# Nanobody mutations against a bacterial DUF4280 protein

The nanobody covers a surface of its target, a bacterial DUF4280 domain-containing protein, made mostly of loops where prolines and aliphatic side chains lie among acidic ones. All structures and binding effects here are computed rather than observed.

Target sequence: MSLAVVGETSVLQCSFGATPSPLIVLPDRTVMAESMLMGNILDFIPIANIEPFGMCRSKQNPAVRAAMAASGGAVQTAPCVPATVTPWISGALTVMVMGAPAIDQTAMLMCTWAGIIRIVEPGEFTVMVP

Starting nanobody: QVQLVESGGGMVQPGGSLRLSCAASGFTGSDYGTHWVRRAPGKGPEWVSTINASGDSTYYADSVKGRFTISRDNAKNTLYLQMNSLKPEDTALYYCAKSVLYSGGGYIARTYWGQGTQVTVSS

Computed backbone of the complex, before any changes:
Amino acid sequence: MSLAVVGETSVLQCSFGATPSPLIVLPDRTVMAESMLMGNILDFIPIANIEPFGMCRSKQNPAVRAAMAASGGAVQTAPCVPATVTPWISGALTVMVMGAPAIDQTAMLMCTWAGIIRIVEPGEFTVMVP
Amino acid sequence: QVQLVESGGGMVQPGGSLRLSCAASGFTGSDYGTHWVRRAPGKGPEWVSTINASGDSTYYADSVKGRFTISRDNAKNTLYLQMNSLKPEDTALYYCAKSVLYSGGGYIARTYWGQGTQVTVSS
């Protein structure tokens, strides 16, 4: 089965986030497609890899609960701070990037506040692997 | 033409201060964040700090919290990193990076990197 491997041109969306955000891949690797850095499952670090998704609406987020309490319920969102503490769950891949499995288009990343982060745009380059 | 040009690096003694600048030009996409990343000799890149487009949310790696301050001047399209209480471990090539999202038929995300400016902290 051929899978689309993704990297720094990917666009992410959290299920509780108001806006999409780009994946950041640090330039610590040589595995590239047309000068674009390929990602791996370890590219999940808050802020360093995973940028905020605008305003968060998850009621499991303490900041959202605090905003609701402070406003008497008028405000039901707070700025996203990604609470990503485990690696990406990637599809079946035979490609390793810097010693960890590559991220494919079907991957998902869990946020502690119950958000599911998915790849909504795999980027301009799709690298297919056997 | 998209460009990021860092400046302000140099040699400084431990405990000293430097201010790095990063001039950005040619960007037309939505600004998602602007970052400082450093590469110490013999090591891979280490994320240092991030500031959002408006400048009201800032983030720091634990190794620099309390010593470094990121800021931006949107009128000048310039990013700054104020580095105080410098340590020999801060010796590195410092890069700025800018994350943008382009739209026009689908979303395209890009992170652009500058060429880096060298900071050397030695006694």
């Amino acid at each position: 089965m051929s899978l689309a491997v993704v990297g720094e041109t990917s666009v992410l969306q959290c299920s509780f986030g108001a806006t999409p955000s780009p994946l950041i891949v640090l330039p610590d690797r040589t595995v590239m497609a047309e000068s674009m850095l390929m990602g791996n499952i370890l590219d999940f670090i808050p802020i360093a890899n995973i940028e905020p998704f605008g305003m968060c609406r998850s009621k499991q987020n303490p900041a959202v609960r605090a905003a609701m309490a402070a406003s008497g319920g008028a405000v039901q969102t707070a700025p996203c701070v990604p609470a990503t503490v485990t690696p990406w769950i990637s599809g079946a891949l035979t490609v390793m990037v810097m010693g960890a499995p590559a991220i494919d288009q079907t991957a998902m990343l869990m946020c502690t506040w119950a958000g599911i982060i998915r790849i909504v745009e795999p980027g301009e380059f799709t690298v297919m692997v056997p | 033409q998209v460009q990021l040009v860092e400046s302000g690096g140099g040699m400084v003694q431990p405990g000293g201060s430097l201010r790095l600048s990063c001039a950005a030009s040619g960007f037309t996409g939505s600004d998602y964040g602007t970052h400082w990343v450093r590469r110490a000799p013999g090591k891979g890149p280490e994320w240092v700090s991030t500031i959002n487009a408006s400048g009201d949310s800032t983030y720091y790696a634990d190794s620099v919290k309390g010593r470094f301050t990121i800021s931006r001047d949107n009128a000048k399209n310039t990013l700054y990193l104020q580095m105080n209480s410098l340590k020999p471990e801060d010796t590195a090539l410092y890069y700025c990076a800018k994350s943008v999202l382009y739209s026009g038929g689908g979303y395209i995300a890009r992170t652009y990197w500058g060429q880096g400016t060298q900071v050397t902290v030695s006694s």

Numbering is sequential along each chain, not by an antibody scheme. Each design mutates the baseline, the best nanobody so far.

## Design 1: Y59I

How is Y59I predicted to affect target engagement?

Result: Engagement probably weakens. In CDR2, Y59 rests against target I47. With isoleucine the complex cannot be modelled reliably, suggesting that this contact needs a broad aromatic face.

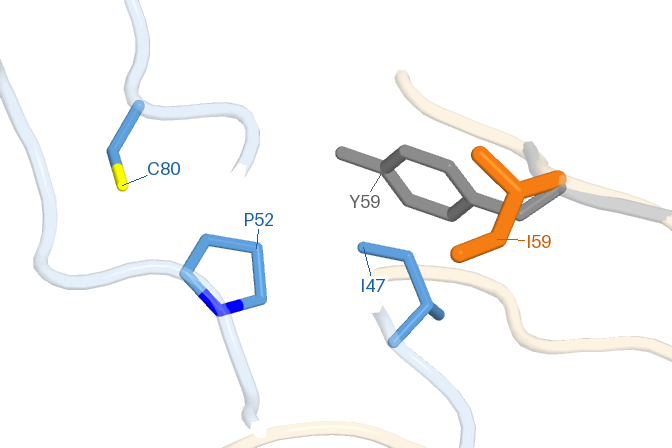
Y59I is overlaid on the baseline pose, with the old side chain gray, the new one orange and target I47, P52 and C80 blue. Only one of the repeated predictions is pictured each time, with dashes for its possible hydrogen bonds; the text follows the consensus of the predictions, so the two can differ.

## Design 2: S99R

Does S99R reduce binding to the target?

Result: Yes, predicted binding falls. S99 in CDR3 hydrogen-bonds to target E51. Arginine could in principle pair with that glutamate, but no clear binding mode emerges, perhaps for lack of room.

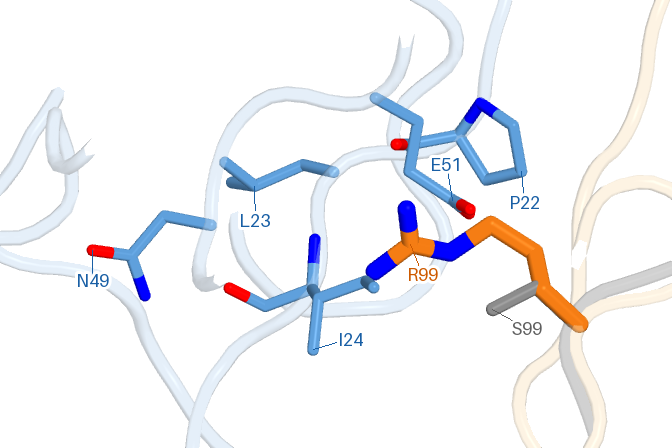
S99R is overlaid on the baseline pose near target P22, I24 and E51.

## Design 3: Y32W and A109G

True or false: Y32W with A109G makes a weaker binder.

Result: True, it is predicted to be weaker. Y32 in CDR1 lies along target P20, S21 and P22 and hydrogen-bonds to the P20 backbone, while A109 in CDR3 touches target T9 and P22. The variant's placement is uncertain, and either mutation could be responsible.

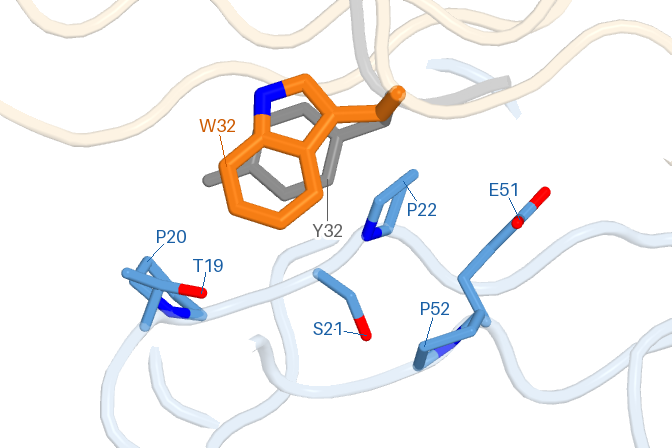
Y32W appears beside target P20, S21 and P22.

## Design 4: Y32V and Y59W

What should Y32V with Y59W do to engagement?

Result: They probably weaken it. Valine removes the hydroxyl available to the target's P20 backbone, and tryptophan enlarges the ring beside target I47. Their new contacts are unresolved, and this pair cannot separate their effects.

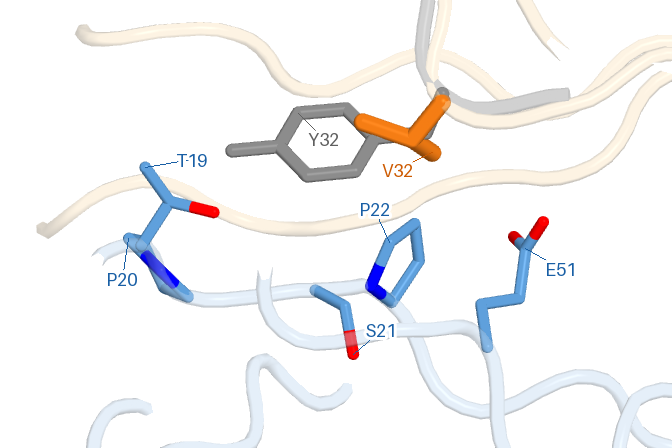
Y32V is overlaid on the baseline pose near target P20, S21 and P22.

## Design 5: S99T and S103P

Do S99T and S103P reduce binding?

Result: Yes, modelled binding drops. Threonine adds a methyl beside the hydroxyl that bonds to target E51, while proline constrains a CDR3 position with no steady target contact. Either might explain why the nanobody finds no settled position.

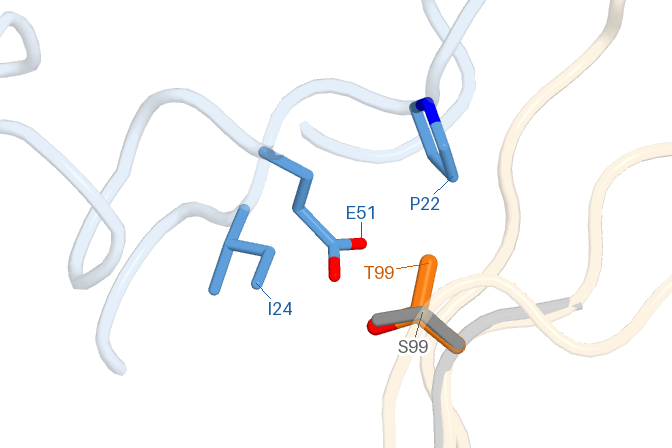
S99T is overlaid on the baseline pose near target P22, I24 and E51.

## Design 6: Y107E

True or false: Y107E weakens the binder.

Result: True, weaker binding is expected. Y107 in CDR3 covers target V11 and P20. The variant has no dependable structure, but a charged carboxylate plausibly suits these nonpolar neighbours less than a ring does.

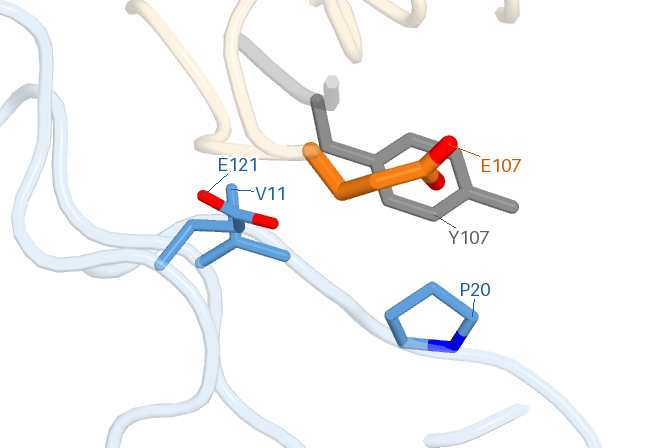
Y107E is overlaid on the baseline pose near target V11, P20 and E121.

## Design 7: S99G and A109P

What follows for engagement from S99G with A109P?

Result: It is probably weaker. Glycine removes the hydroxyl that bonds to target E51, and proline restricts the CDR3 backbone beside target T9 and P22. The resulting contacts are uncertain, and neither mutation can be singled out.

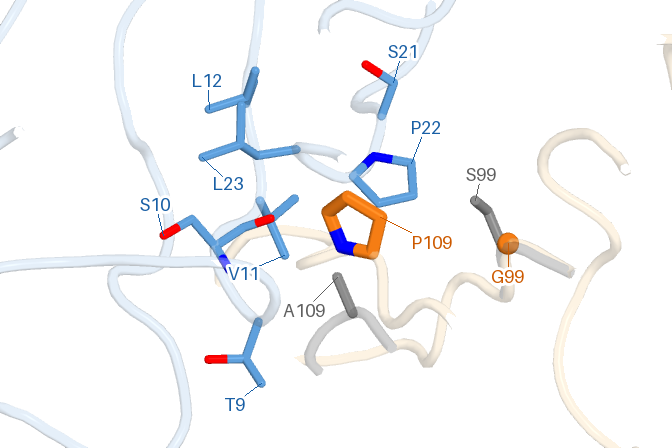
A109P and S99G are overlaid on the baseline pose near target T9 and P22.

## Design 8: A109G

Does A109G alone reduce binding?

Result: Yes, it is predicted to. Losing the methyl against target T9 and P22 may both leave a gap and loosen CDR3, and the bound arrangement becomes unclear. This mutation could account for design 3, leaving the effect of Y32W unknown.

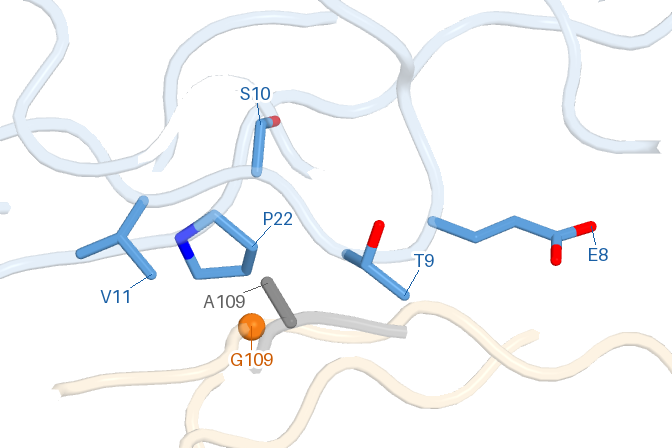
A109G appears beside target T9, V11 and P22.

## Design 9: T50A

True or false: T50A makes a weaker binder.

Result: False, it is predicted to become far stronger. T50 in CDR2 presses against target I47, which alanine only grazes. Binder H35 now reaches I47 and hydrogen-bonds to target E51, so the smaller residue may let the surfaces settle closer. T50A enters the baseline.

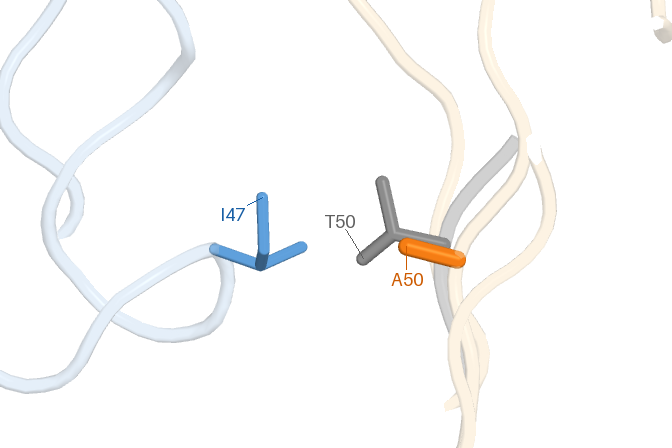
T50A appears beside target I47.

## Design 10: S99T

How should S99T alone affect engagement?

Result: Engagement is probably far weaker. Threonine retains a hydroxyl that could bond to target E51 as serine does, yet no reliable complex results. Together with S99R, this suggests little tolerance for extra bulk.

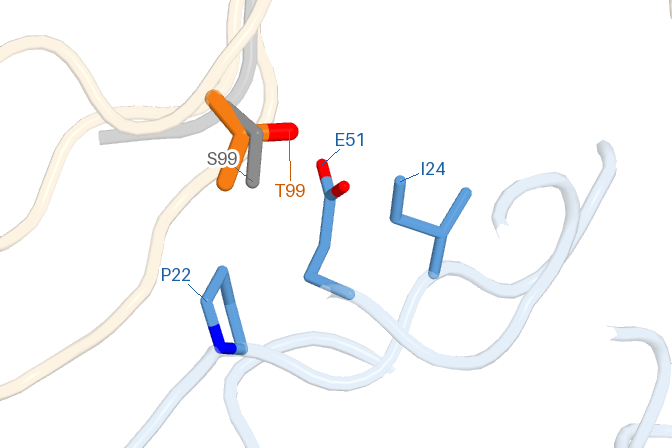
S99T is overlaid on the baseline pose beside target P22, I24 and E51.

## Design 11: Y32I

Does Y32I reduce binding?

Result: Yes, predicted binding falls sharply. In this baseline, Y32 touches target P20, S21, P22 and E51 and bonds to the P20 backbone. Isoleucine's shape may fit poorly here, but without a trustworthy placement the contacts cannot settle the cause.

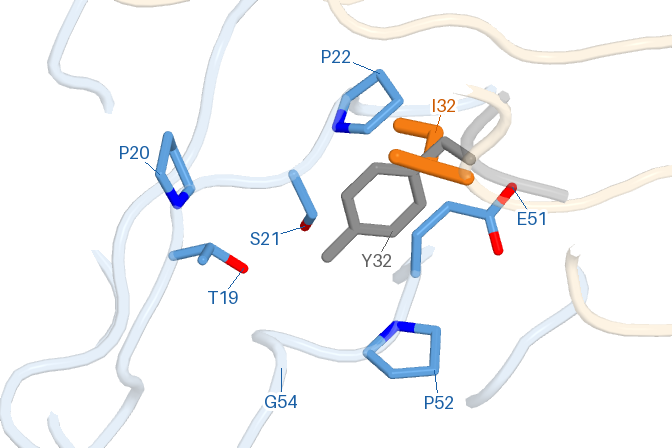
Y32I is overlaid on the baseline pose near target P20, S21, P22 and E51.

## Design 12: Y32V

True or false: Y32V alone weakens the binder.

Result: False, computed binding strengthens. Valine gives up target P20, hydrogen bond included, but keeps S21, P22 and E51. In CDR3, S99 gains contact with target P22, R110 forms a backbone hydrogen bond with target E8, and T111 leans against E8. Binder H35 and L101 lose target I24 and V11, respectively.

Tyrosine's hydrogen bond is thus dispensable, and valine may permit a shift that the longer isoleucine obstructs. Y32V joins T50A in the baseline.

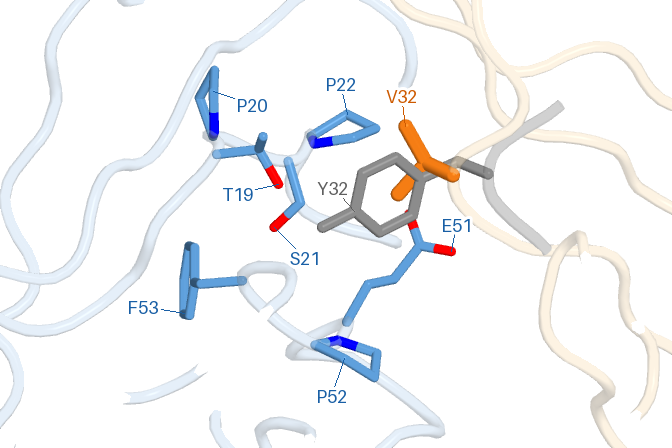
Y32V appears beside target P20, S21, P22 and E51.

## Design 13: L101F and R110K

What do L101F and R110K mean for engagement?

Result: It probably becomes much weaker. In CDR3, L101 touches target P20, while R110 touches target T9 and pairs with the E8 backbone. The bulkier phenylalanine or the loss of arginine's guanidinium could be at fault, but the model is too uncertain to tell.

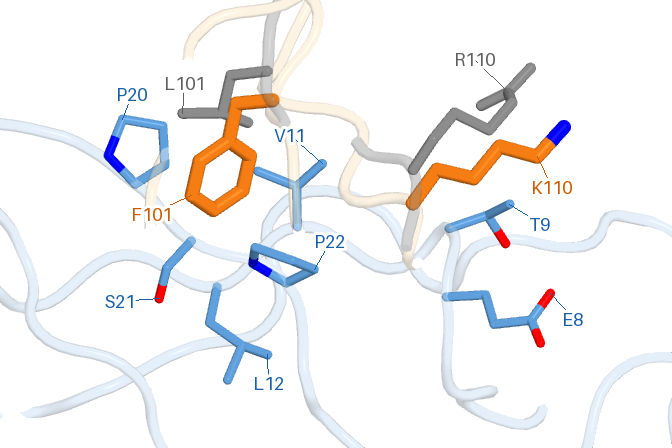
L101F and R110K are overlaid on the baseline pose near target E8, T9 and P20.

## Design 14: V32I and L101N

Do V32I and L101N reduce binding?

Result: Yes, a large loss is predicted. Isoleucine adds bulk where valine meets target S21, P22 and E51, and asparagine puts a polar amide where leucine meets target P20. No convincing complex emerges. Design 11 makes isoleucine suspect, though asparagine may contribute.

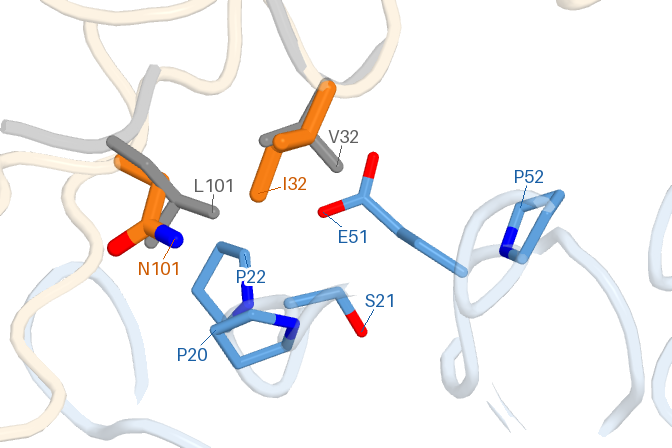
V32I and L101N are overlaid on the baseline pose near target P20, P22 and E51.

## Design 15: L101R and T111V

True or false: L101R with T111V makes a weaker binder.

Result: False, predicted binding barely shifts. Arginine keeps the contact with target P20 and adds hydrogen bonds to its backbone and to target T19. V111 retains threonine's backbone bond with target E8 and trades target I24 for P22.

Elsewhere, binder H35 regains target I24, but V32 loses target S21 and R110 loses its bond to target E8. Gains and losses may cancel, and neither mutation is carried forward.

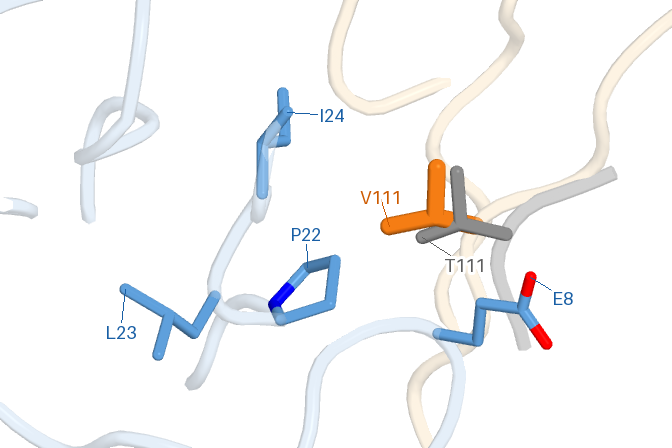
T111V appears beside target E8, P22 and I24.

## Design 16: Y59W

What is the expected effect of Y59W alone on engagement?

Result: There is probably no change. Tryptophan keeps target I47 and also reaches P52, consistent with either aromatic ring sufficing. The baseline retains Y59. The loss in design 4 may therefore reflect the threonine then at binder position 50, or the pairing of the two mutations.

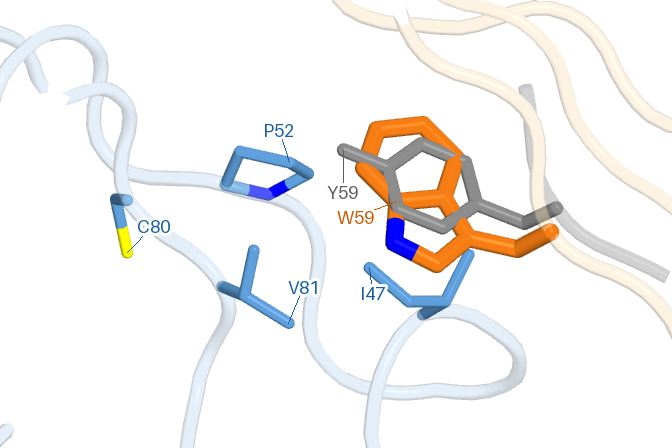
Y59W appears beside target I47, P52 and V81.

## Design 17: G33S and T111V

Do G33S and T111V reduce binding?

Result: No, they are predicted to increase it. G33 in CDR1 hardly reaches target E51, whereas serine hydrogen-bonds to it. V111 again keeps target E8 and exchanges I24 for P22, whose ring suits a nonpolar partner. Binder H35 regains target I24, V32 loses target S21 and P22, and R110 loses its bond to target E8.

The neutral outcome of design 15 points toward G33S as the source of the gain, but neither mutation is tested alone. Both are kept.

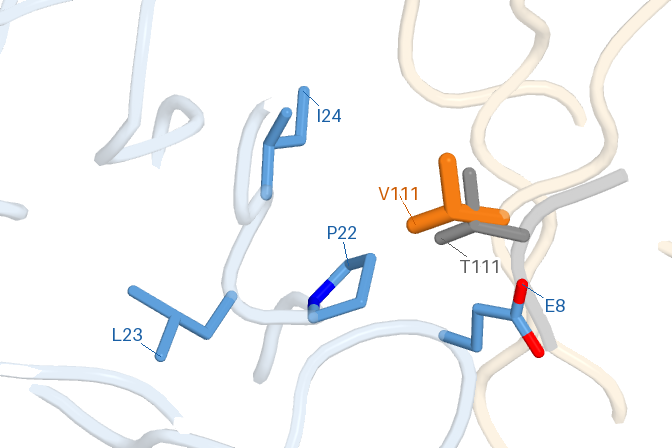
T111V is shown with target E8, P22, L23 and I24.

## What this target wants from a binder

Design 17 is best overall. It carries Y32V, G33S, T50A and T111V, has a confidently modelled interface, and is predicted to bind far better than the start.

Final nanobody: QVQLVESGGGMVQPGGSLRLSCAASGFTGSDVSTHWVRRAPGKGPEWVSAINASGDSTYYADSVKGRFTISRDNAKNTLYLQMNSLKPEDTALYYCAKSVLYSGGGYIARVYWGQGTQVTVSS

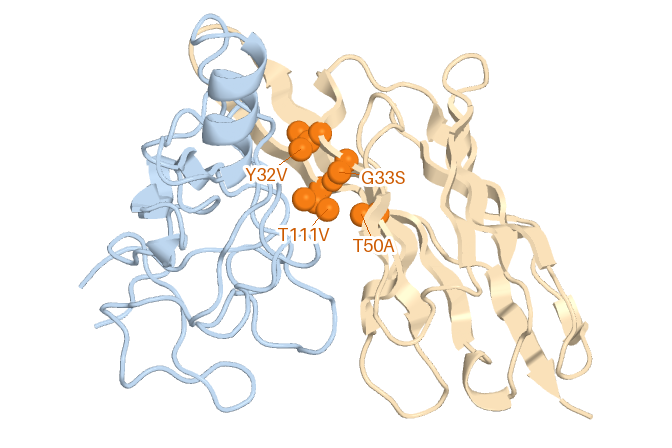
The final complex shows the target in pale blue and the nanobody in pale orange, with the mutated side chains as orange spheres.

The predictions favor compact hydrogen-bond donors around target E51, supplied by binder S33, H35 and S99, with valine alongside at 32. Near target I47, they favor a small alanine at binder position 50 and an aromatic ring at 59.

Target P20 and P22 take largely nonpolar cover from binder L101, Y107, A109 and V111, and the V111 backbone pairs with target E8. The framework contributes contacts that remain untested by mutation: V37, R39, P45 and W113 meet the target's L26 to D28 stretch, and W47 covers target I47 and A48.

The predictions disfavor threonine or arginine at binder position 99, isoleucine at 32 or 59, glutamate at 107 and glycine at 109. Fit appears to matter more than added contacts, since a single carbon separates the favored valine at 32 from the strongly disfavored isoleucine.